# An antibody Fv against ribonuclease P protein component 2

The target was ribonuclease P protein component 2 from Sulfurisphaera tokodaii: MVIFSYRTRIIYIKKIKNKRDTRAKRYVIFDIISEDNFEIREIEEAVRNSVKELGGKIWLDLSNPKVIMIYNNRGIISTNRIGYKIIIASLPLIKKIKNKEVLLVPRRTTGSLKRAKRLIGIE

The starting binder was an antibody Fv: VH: QVQLQQSGPRLVRPSQTLSLTCAISGDSVTSFNSFWSWIRQSPSRGLEWLGRTRYSFVWLNYYAVSVKSRITVNPDTSRNQFTLQLNSVTPEDTALYYCARMPVNPGSTRYFDYWGQGTLVTVSS VL: QSALTQPASVSGSPGQSITISCTGTSSDIGKYDNVSWYQQHPDKAPKVLLYDVSKRASGVSSRFSGSKSGNTASLTISGLQAEDQADYHCSSYAEGKQEVFGGGTKLTVL

A model of the two together, with the target as the first chain:
Amino acid sequence: MVIFSYRTRIIYIKKIKNKRDTRAKRYVIFDIISEDNFEIREIEEAVRNSVKELGGKIWLDLSNPKVIMIYNNRGIISTNRIGYKIIIASLPLIKKIKNKEVLLVPRRTTGSLKRAKRLIGIE
Amino acid sequence: QVQLQQSGPRLVRPSQTLSLTCAISGDSVTSFNSFWSWIRQSPSRGLEWLGRTRYSFVWLNYYAVSVKSRITVNPDTSRNQFTLQLNSVTPEDTALYYCARMPVNPGSTRYFDYWGQGTLVTVSS
Amino acid sequence: QSALTQPASVSGSPGQSITISCTGTSSDIGKYDNVSWYQQHPDKAPKVLLYDVSKRASGVSSRFSGSKSGNTASLTISGLQAEDQADYHCSSYAEGKQEVFGGGTKLTVL
């Protein structure tokens, strides 16, 4: 009974920790190096597809990346504490958007949207 | 508005380097939203794109295949201008040279919206 | 020798419509929607009319329209006016991060 209850509590604690980690916002700042500019929606779709290719639908759902802002060829991806590392790994794997070459370079990760905006020059 | 003012010699001897300058006003050579380009025009070949440069955290340079071994396009951020250098010129490089801006807009658009006044360069002994 | 093929000349009378063709390959016009058209009067720099096949540049009359099918782009000028007499150039983005131009078309208004 105790061992069974202990395993149940460990699973419950892990489930709660994963829920907290997906609610703990992280912002990945990245540079866009391309001869072209793209719409936010186009970049977001490329990022989501790259995450899905690298980590499958599970990691896409857990990380749930959203490109929330582009300014002067720098972008901010909203994700969470669980997902920011696969986002960082997935960005350089994107080679083309709209048949045009692109390189997405992760630079910084922060838990503060205010700091993220400052880092891309909006402040 | 954006204006492009060209300068440079009009006569160059064969085997020398052609060097032209394009001064920018109303925009910045380091703008993330602009390519800075060189295009030439001759009666025999019409308009011919030569190369372009753009700042995007690094300098992105692209050159026409026909001149790739001889061309350099150099930005000058302190003077807000960019230069064309074309090495080892021959009489076939005689043309009217233009600098031009290509805006870089979302949706991957491509066209030359502002042009310099043109510089006729003759390559002759 | 240009990468894109245009007729050397076309002519039309005032009020008529004319079309100028620009033919490339599957490596340029056939692959990308980055086709532009330029008007050039004597002794002047080219001026952009259309970009992205059919989008008019700021201040360009609605008499200028563009389209593309396969490897061929077209510029149509309706309601032809004397001021339309000029050289017309097409251009496209091409594989290898290239920009390519047509040989140009001289339009004569009769």
């Amino acid at each position: 009974m105790v061992i069974f209850s202990y395993r149940t509590r460990i699973i419950y604690i892990k489930k709660i920790k994963n829920k907290r980690d997906t609610r703990a916002k992280r912002y990945v700042i990245f540079d866009i190096i391309s001869e072209d500019n793209f719409e936010i929606r186009e970049i977001e779709e490329a990022v989501r597809n790259s995450v899905k290719e690298l980590g499958g639908k599970i990691w896409l759902d857990l990380s749930n990346p959203k490109v929330i802002m582009i300014y002067n060829n720098r972008g901010i991806i909203s994700t969470n504490r669980i997902g920011y590392k696969i986002i960082i790994a997935s960005l350089p794997l994107i080679k083309k958007i709209k048949n045009k070459e692109v390189l997405l370079v992760p630079r910084r990760t922060t838990g503060s949207l205010k700091r993220a905006k400052r880092l891309i020059g909006i402040e | 508005q954006v204006q492009l003012q060209q300068s440079g010699p009009r006569l160059v001897r064969p085997s020398q380097t052609l060097s032209l300058t394009c001064a920018i006003s109303g925009d910045s050579v380091t703008s993330f939203n602009s390519f800075w380009s060189w295009i030439r025009q001759s009666p025999s070949r019409g308009l011919e794109w030569l190369g372009r440069t753009r700042y995007s955290f690094v300098w992105l340079n692209y050159y026409a295949v026909s001149v790739k071994s001889r061309i350099t396009v150099n930005p000058d951020t302190s003077r807000n201008q960019f230069t064309l250098q074309l090495n080892s010129v021959t009489p076939e490089d005689t043309a009217l040279y233009y600098c031009a801006r290509m805006p870089v807009n979302p949706g991957s658009t491509r066209y030359f919206d502002y042009w310099g006044q043109g510089t006729l360069v003759t390559v002759s002994s | 020798q240009s990468a894109l093929t245009q007729p050397a000349s076309v002519s039309g009378s005032p009020g008529q419509s004319i079309t100028i063709s620009c033919t490339g390959t599957s490596s340029d016009i056939g692959k990308y929607d980055n086709v532009s058209w330029y008007q050039q009067h004597p002794d002047k720099a080219p001026k952009v009319l259309l970009y992205d096949v059919s989008k008019r540049a700021s201040g360009v009359s609605s008499r200028f329209s563009g389209s593309k099918s396969g490897n061929t782009a077209s510029l149509t000028i309706s309601g032809l006016q004397a001021e339309d007499q000029a050289d017309y150039h097409c251009s496209s983005y091409a594989e290898g991060k290239q920009e390519v131009f047509g040989g140009g078309t001289k339009l004569t208004v009769l």

Binder residues carry H: or L: for the heavy or light chain, and target residues have no prefix. Numbering runs sequentially along each chain and follows no antibody scheme. All structures and binding outcomes here were predicted by computation, and none was measured.

The site centred on the strand D31–I33 and the following loop, S34–E39, which carries the acidic pair E35 and D36. N72, N73, R74, K100 and E101 lay alongside. The heavy chain covered most of this surface, while the light chain reached E35, K100 and E101. Each trial was built on and compared with the reference, meaning the best design up to that point.

## CDR-H3 and CDR-H1 at the acidic loop

Trial 1 combined H:G107S in CDR-H3 with L:D28N in CDR-L1. The glycine backbone had hydrogen-bonded to N37 and K98, whereas the aspartate had no lasting target contact. Predicted binding was about the same, so the starting design remained the reference. H:S107 only grazed K98 and L:N28 stayed off the target, but new packing of H:P106 against N37 and F38 may have offset the lost bonds.

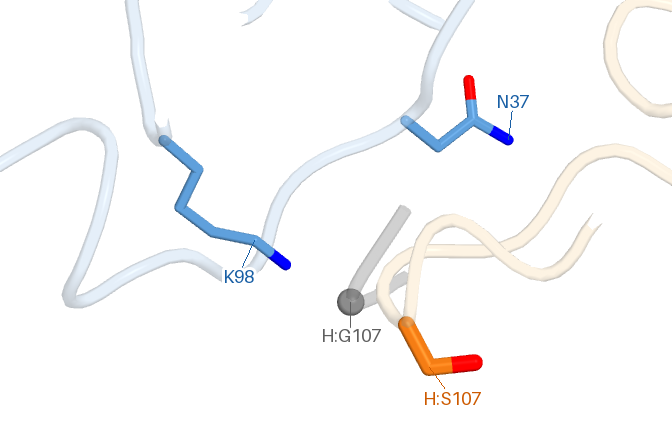
H:G107S is shown beside N37 and K98, with the old side chain in gray, the new one in orange and target residues in blue. Dashes in these pictures mark polar contacts in a single prediction; the text goes by what most predictions agree on, which may be fewer bonds.

Trial 2 made H:F35R in CDR-H1, replacing a ring that had rested against E35. Predicted affinity increased greatly, and this design became the reference. The arginine formed a salt bridge with D36 and hydrogen-bonded to the E35 backbone, although H:G107 lost its bonds. A long, positively charged donor probably suited this acidic loop much better than a nonpolar ring.

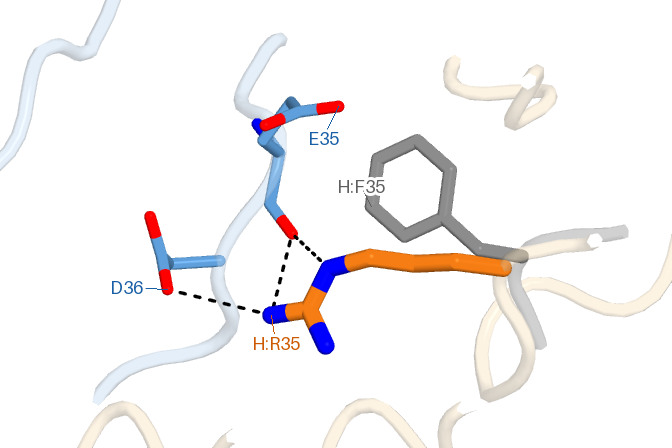
H:F35R is shown with target residues E35 and D36.

## The edges of CDR-L3 and CDR-H3

Trial 3 introduced L:Q98L at a CDR-L3 position with no persistent target contact. The design was equivalent by the score and was not kept. The leucine did not engage the target either, which likely explains why polarity mattered little there.

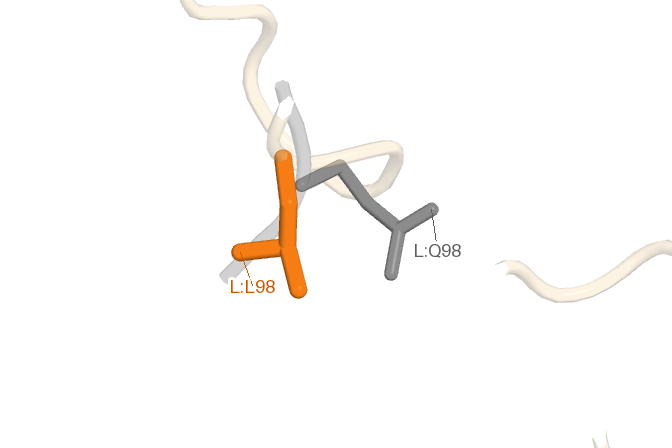
L:Q98L is shown, with no target residue near enough to draw.

In trial 4, H:N105G removed a CDR-H3 side chain from a residue that had only brushed N37. Predicted affinity hardly moved, and the reference stood. Glycine brushed N37 too, suggesting that the amide had contributed little.

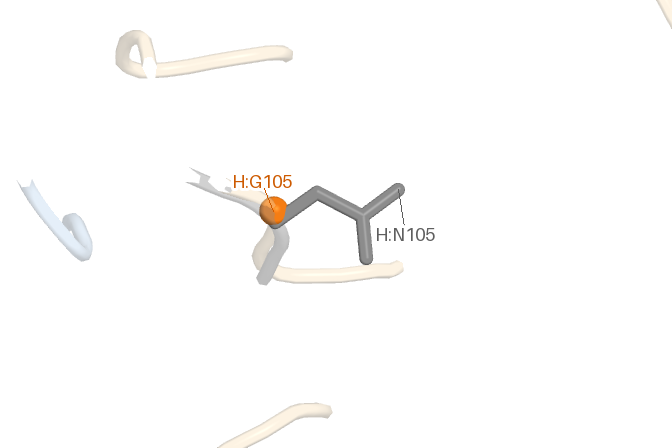
H:N105G is shown, with no target residue within drawing range.

## CDR-H1 and CDR-H2 along the strand and loops

Trial 5 tested H:F32Q in CDR-H1. The phenylalanine had lain against N72 and N73 while its backbone bonded to N37. The mutant was predicted to bind worse and was set aside. Glutamine packed against N73 and hydrogen-bonded to it, but the N72 and N37 contacts disappeared. A flat ring may have covered the two asparagines better than a flexible amide could.

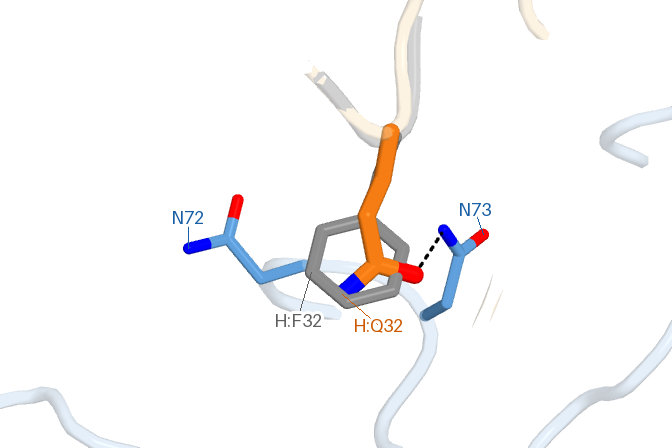
H:F32Q is shown with target residues N72 and N73.

Trial 6 made H:S56T in CDR-H2, where serine had hydrogen-bonded to the backbone of I32 and S34. Predicted binding was weaker, so serine stayed. Threonine made neither bond and only skimmed the surface, while neighbouring H:F57 lost its packing on I32 and I33. The added methyl group may have disturbed the fit along the strand without supplying a firm contact of its own.

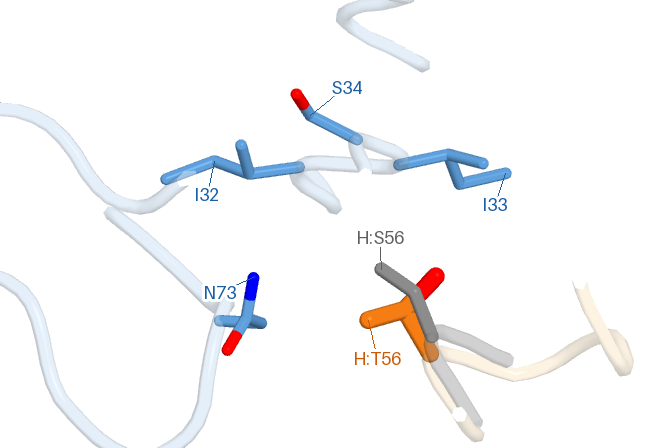
H:S56T is shown with I32, I33, S34 and N73.

Trial 7, H:R35W, replaced the arginine that paired with D36 and bonded to the E35 backbone. It was inferior by the score and was dropped. Tryptophan preserved the backbone bond but could not form the salt bridge, pointing to charge as the likely advantage of arginine over either aromatic residue.

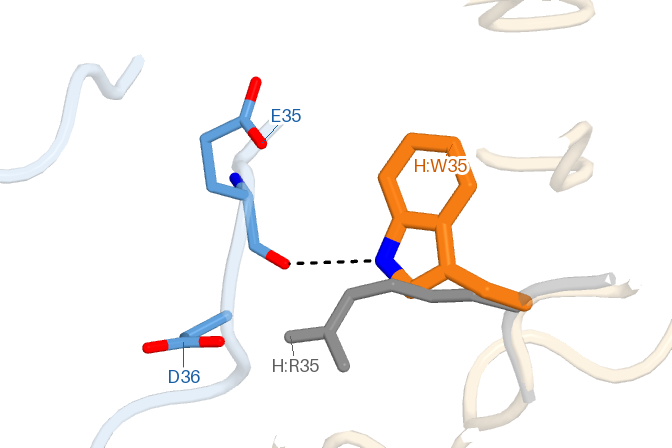
H:R35W is shown beside E35 and D36.

In trial 8, H:N33Q lengthened a CDR-H1 amide that had hydrogen-bonded to N37. Predicted binding was slightly stronger, and the mutation joined H:F35R in the reference. Glutamine bonded to the same partner, so the contacts did not explain the small gain.

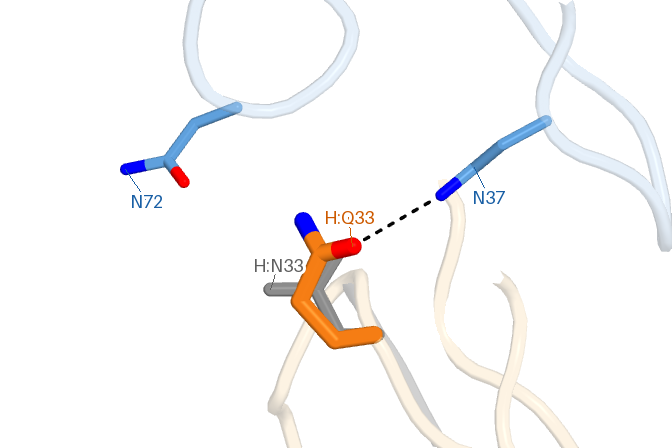
H:N33Q is shown with N37 and N72.

Trial 9 paired H:R35E with H:T109Y in CDR-H3. The arginine had held D36 and the E35 backbone, while the threonine had no regular partner on the target. Predicted affinity decreased sharply, and neither mutation was retained. The complex could not be modelled reliably, leaving no new contacts to interpret. Repulsion between glutamate and the acidic pair was a plausible cause, though the tyrosine's share could not be separated.

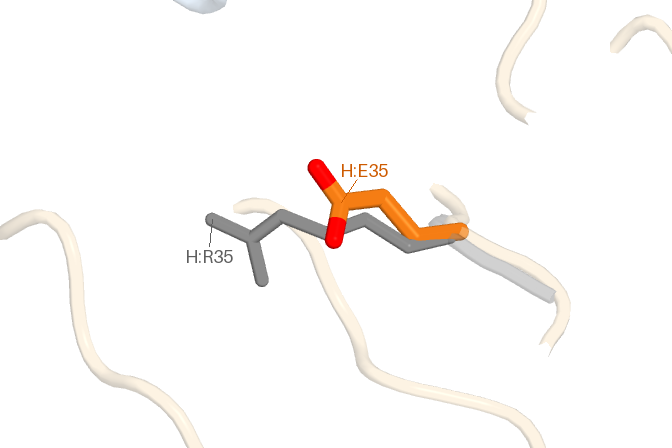
H:R35E is shown with the old binder overlaid on the new pose and no target residue close enough to draw.

Trial 10 made H:S56V, removing the hydroxyl from the residue that bonded to the I32 and S34 backbone. Predicted binding was essentially unchanged, and the reference kept serine. Valine packed against N73, H:Q33 gained a bond to N73, and H:S108 bonded to D36 and N37. These contacts may have compensated. Since valine is also branched and lacked serine's bonds, neither feature alone accounted for the threonine result.

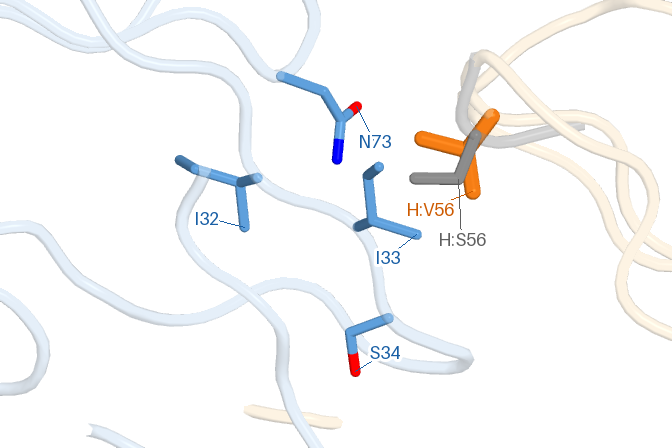
H:S56V is shown beside I32, I33, S34 and N73.

Trial 11, H:F32S, put a small polar residue in place of the ring covering N72 and N73. This design was predicted to bind worse and was discarded. Serine kept the backbone bond to N37 and both touched and hydrogen-bonded to N72, but lost N73. As with glutamine, a new hydrogen bond apparently could not replace packing across both asparagines.

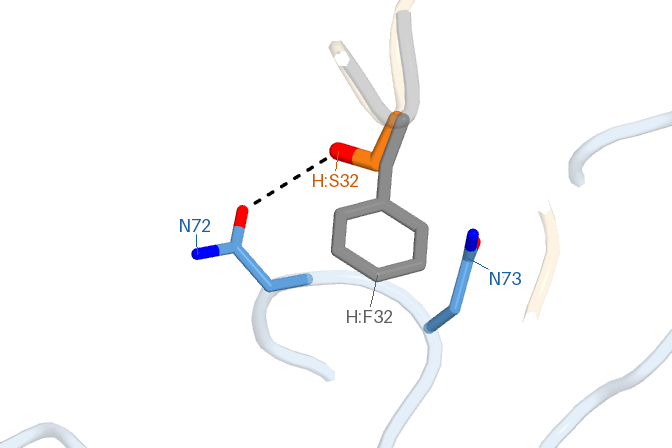
H:F32S is shown with N72 and N73.

## The CDR-H3 tip and the CDR-H2 face

Trial 12 tested H:P106G, at a proline that had leaned on E39. Predicted affinity stayed about level, and the mutation was not carried forward. Glycine had no stable target contact, and several light-chain contacts with K100 and E101 were lost. New bonds from H:R54 and H:S108 to the acidic loop may have balanced those losses.

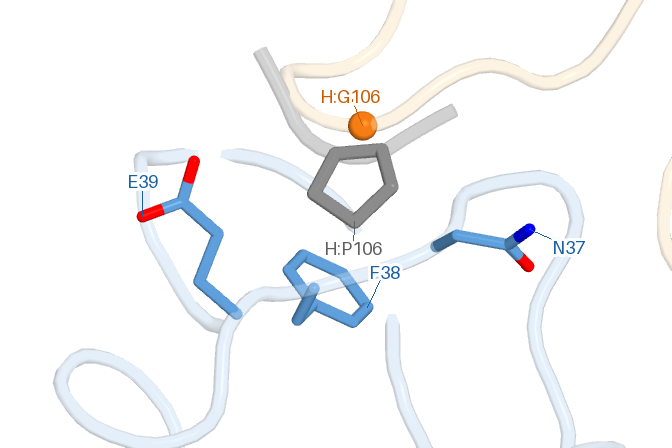
H:P106G is shown with N37, F38 and E39.

Trial 13 combined H:F57N with H:V104A. The phenylalanine had spread over D31, I32, I33, N73 and R74. The valine had packed against D36 and N37, with its backbone bonded to N37. The pair was slightly superior by the score and entered the reference. H:N57 still touched D31 and now hydrogen-bonded to the backbone of I32 and N73, while H:V58 settled against I33. H:A104 kept only the backbone bond. Satisfying exposed target backbone groups may have helped, but neither mutation was tested alone.

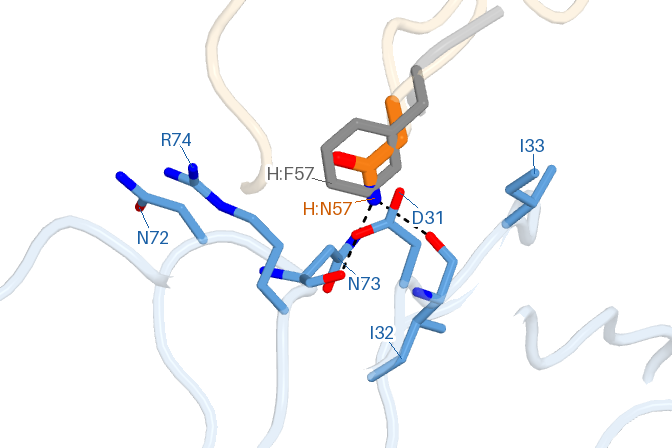
H:F57N is shown with D31, I32, I33, N72, N73 and R74.

Trial 14 made H:R54E in CDR-H2. This arginine had lain against E35 and hydrogen-bonded to N37 and the S34 backbone. Predicted binding was far weaker, so arginine remained. No dependable binding geometry emerged. Glutamate probably both removed the donors for those bonds and brought an unfavourable negative charge close to E35.

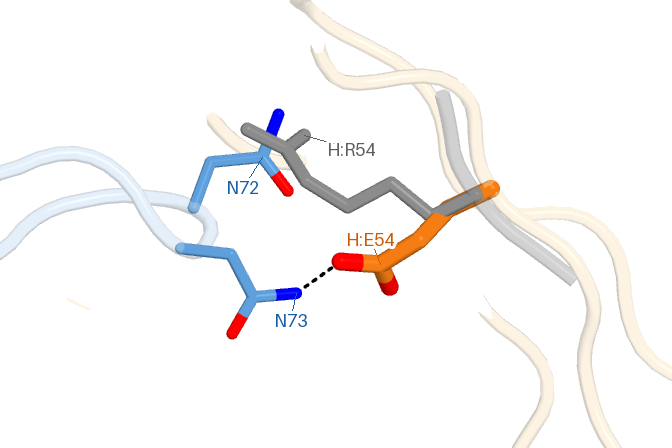
H:R54E is shown with N72 and N73, the old binder overlaid on the new pose.

## The whole interface

The best design came from trial 13 and carried H:N33Q, H:F35R, H:F57N and H:V104A: VH: QVQLQQSGPRLVRPSQTLSLTCAISGDSVTSFQSRWSWIRQSPSRGLEWLGRTRYSNVWLNYYAVSVKSRITVNPDTSRNQFTLQLNSVTPEDTALYYCARMPANPGSTRYFDYWGQGTLVTVSS VL: QSALTQPASVSGSPGQSITISCTGTSSDIGKYDNVSWYQQHPDKAPKVLLYDVSKRASGVSSRFSGSKSGNTASLTISGLQAEDQADYHCSSYAEGKQEVFGGGTKLTVL

It was predicted to bind far better than the starting Fv, and its interface was modelled with confidence. H:F35R supplied the only large step.

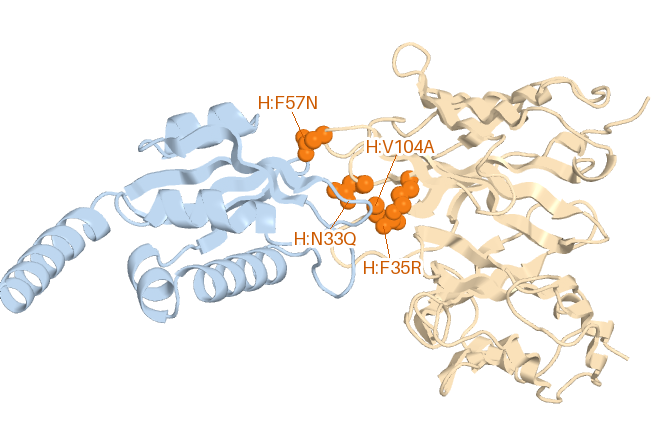
The final complex is shown with the target in pale blue, the binder in pale orange and the side chains that differ from the start as orange spheres.

Above all, the predictions favored positive charge and hydrogen-bond donors around E35, D36 and N37. Arginine was preferred at H:35 and H:54. H:R52, H:R110 and L:K97 also formed salt bridges with the target in the final model, though they were never mutated. Against N72 and N73, phenylalanine at H:32 was favored over either polar replacement.

The smaller preferences were glutamine at H:33 and the combination of asparagine at H:57 with alanine at H:104. Serine or valine suited H:56, while H:105, H:106 and L:98 tolerated the substitutions tried. The predictions argued against threonine at H:56, aromatic residues at H:35 and, most strongly, designs that placed glutamate facing the acidic loop.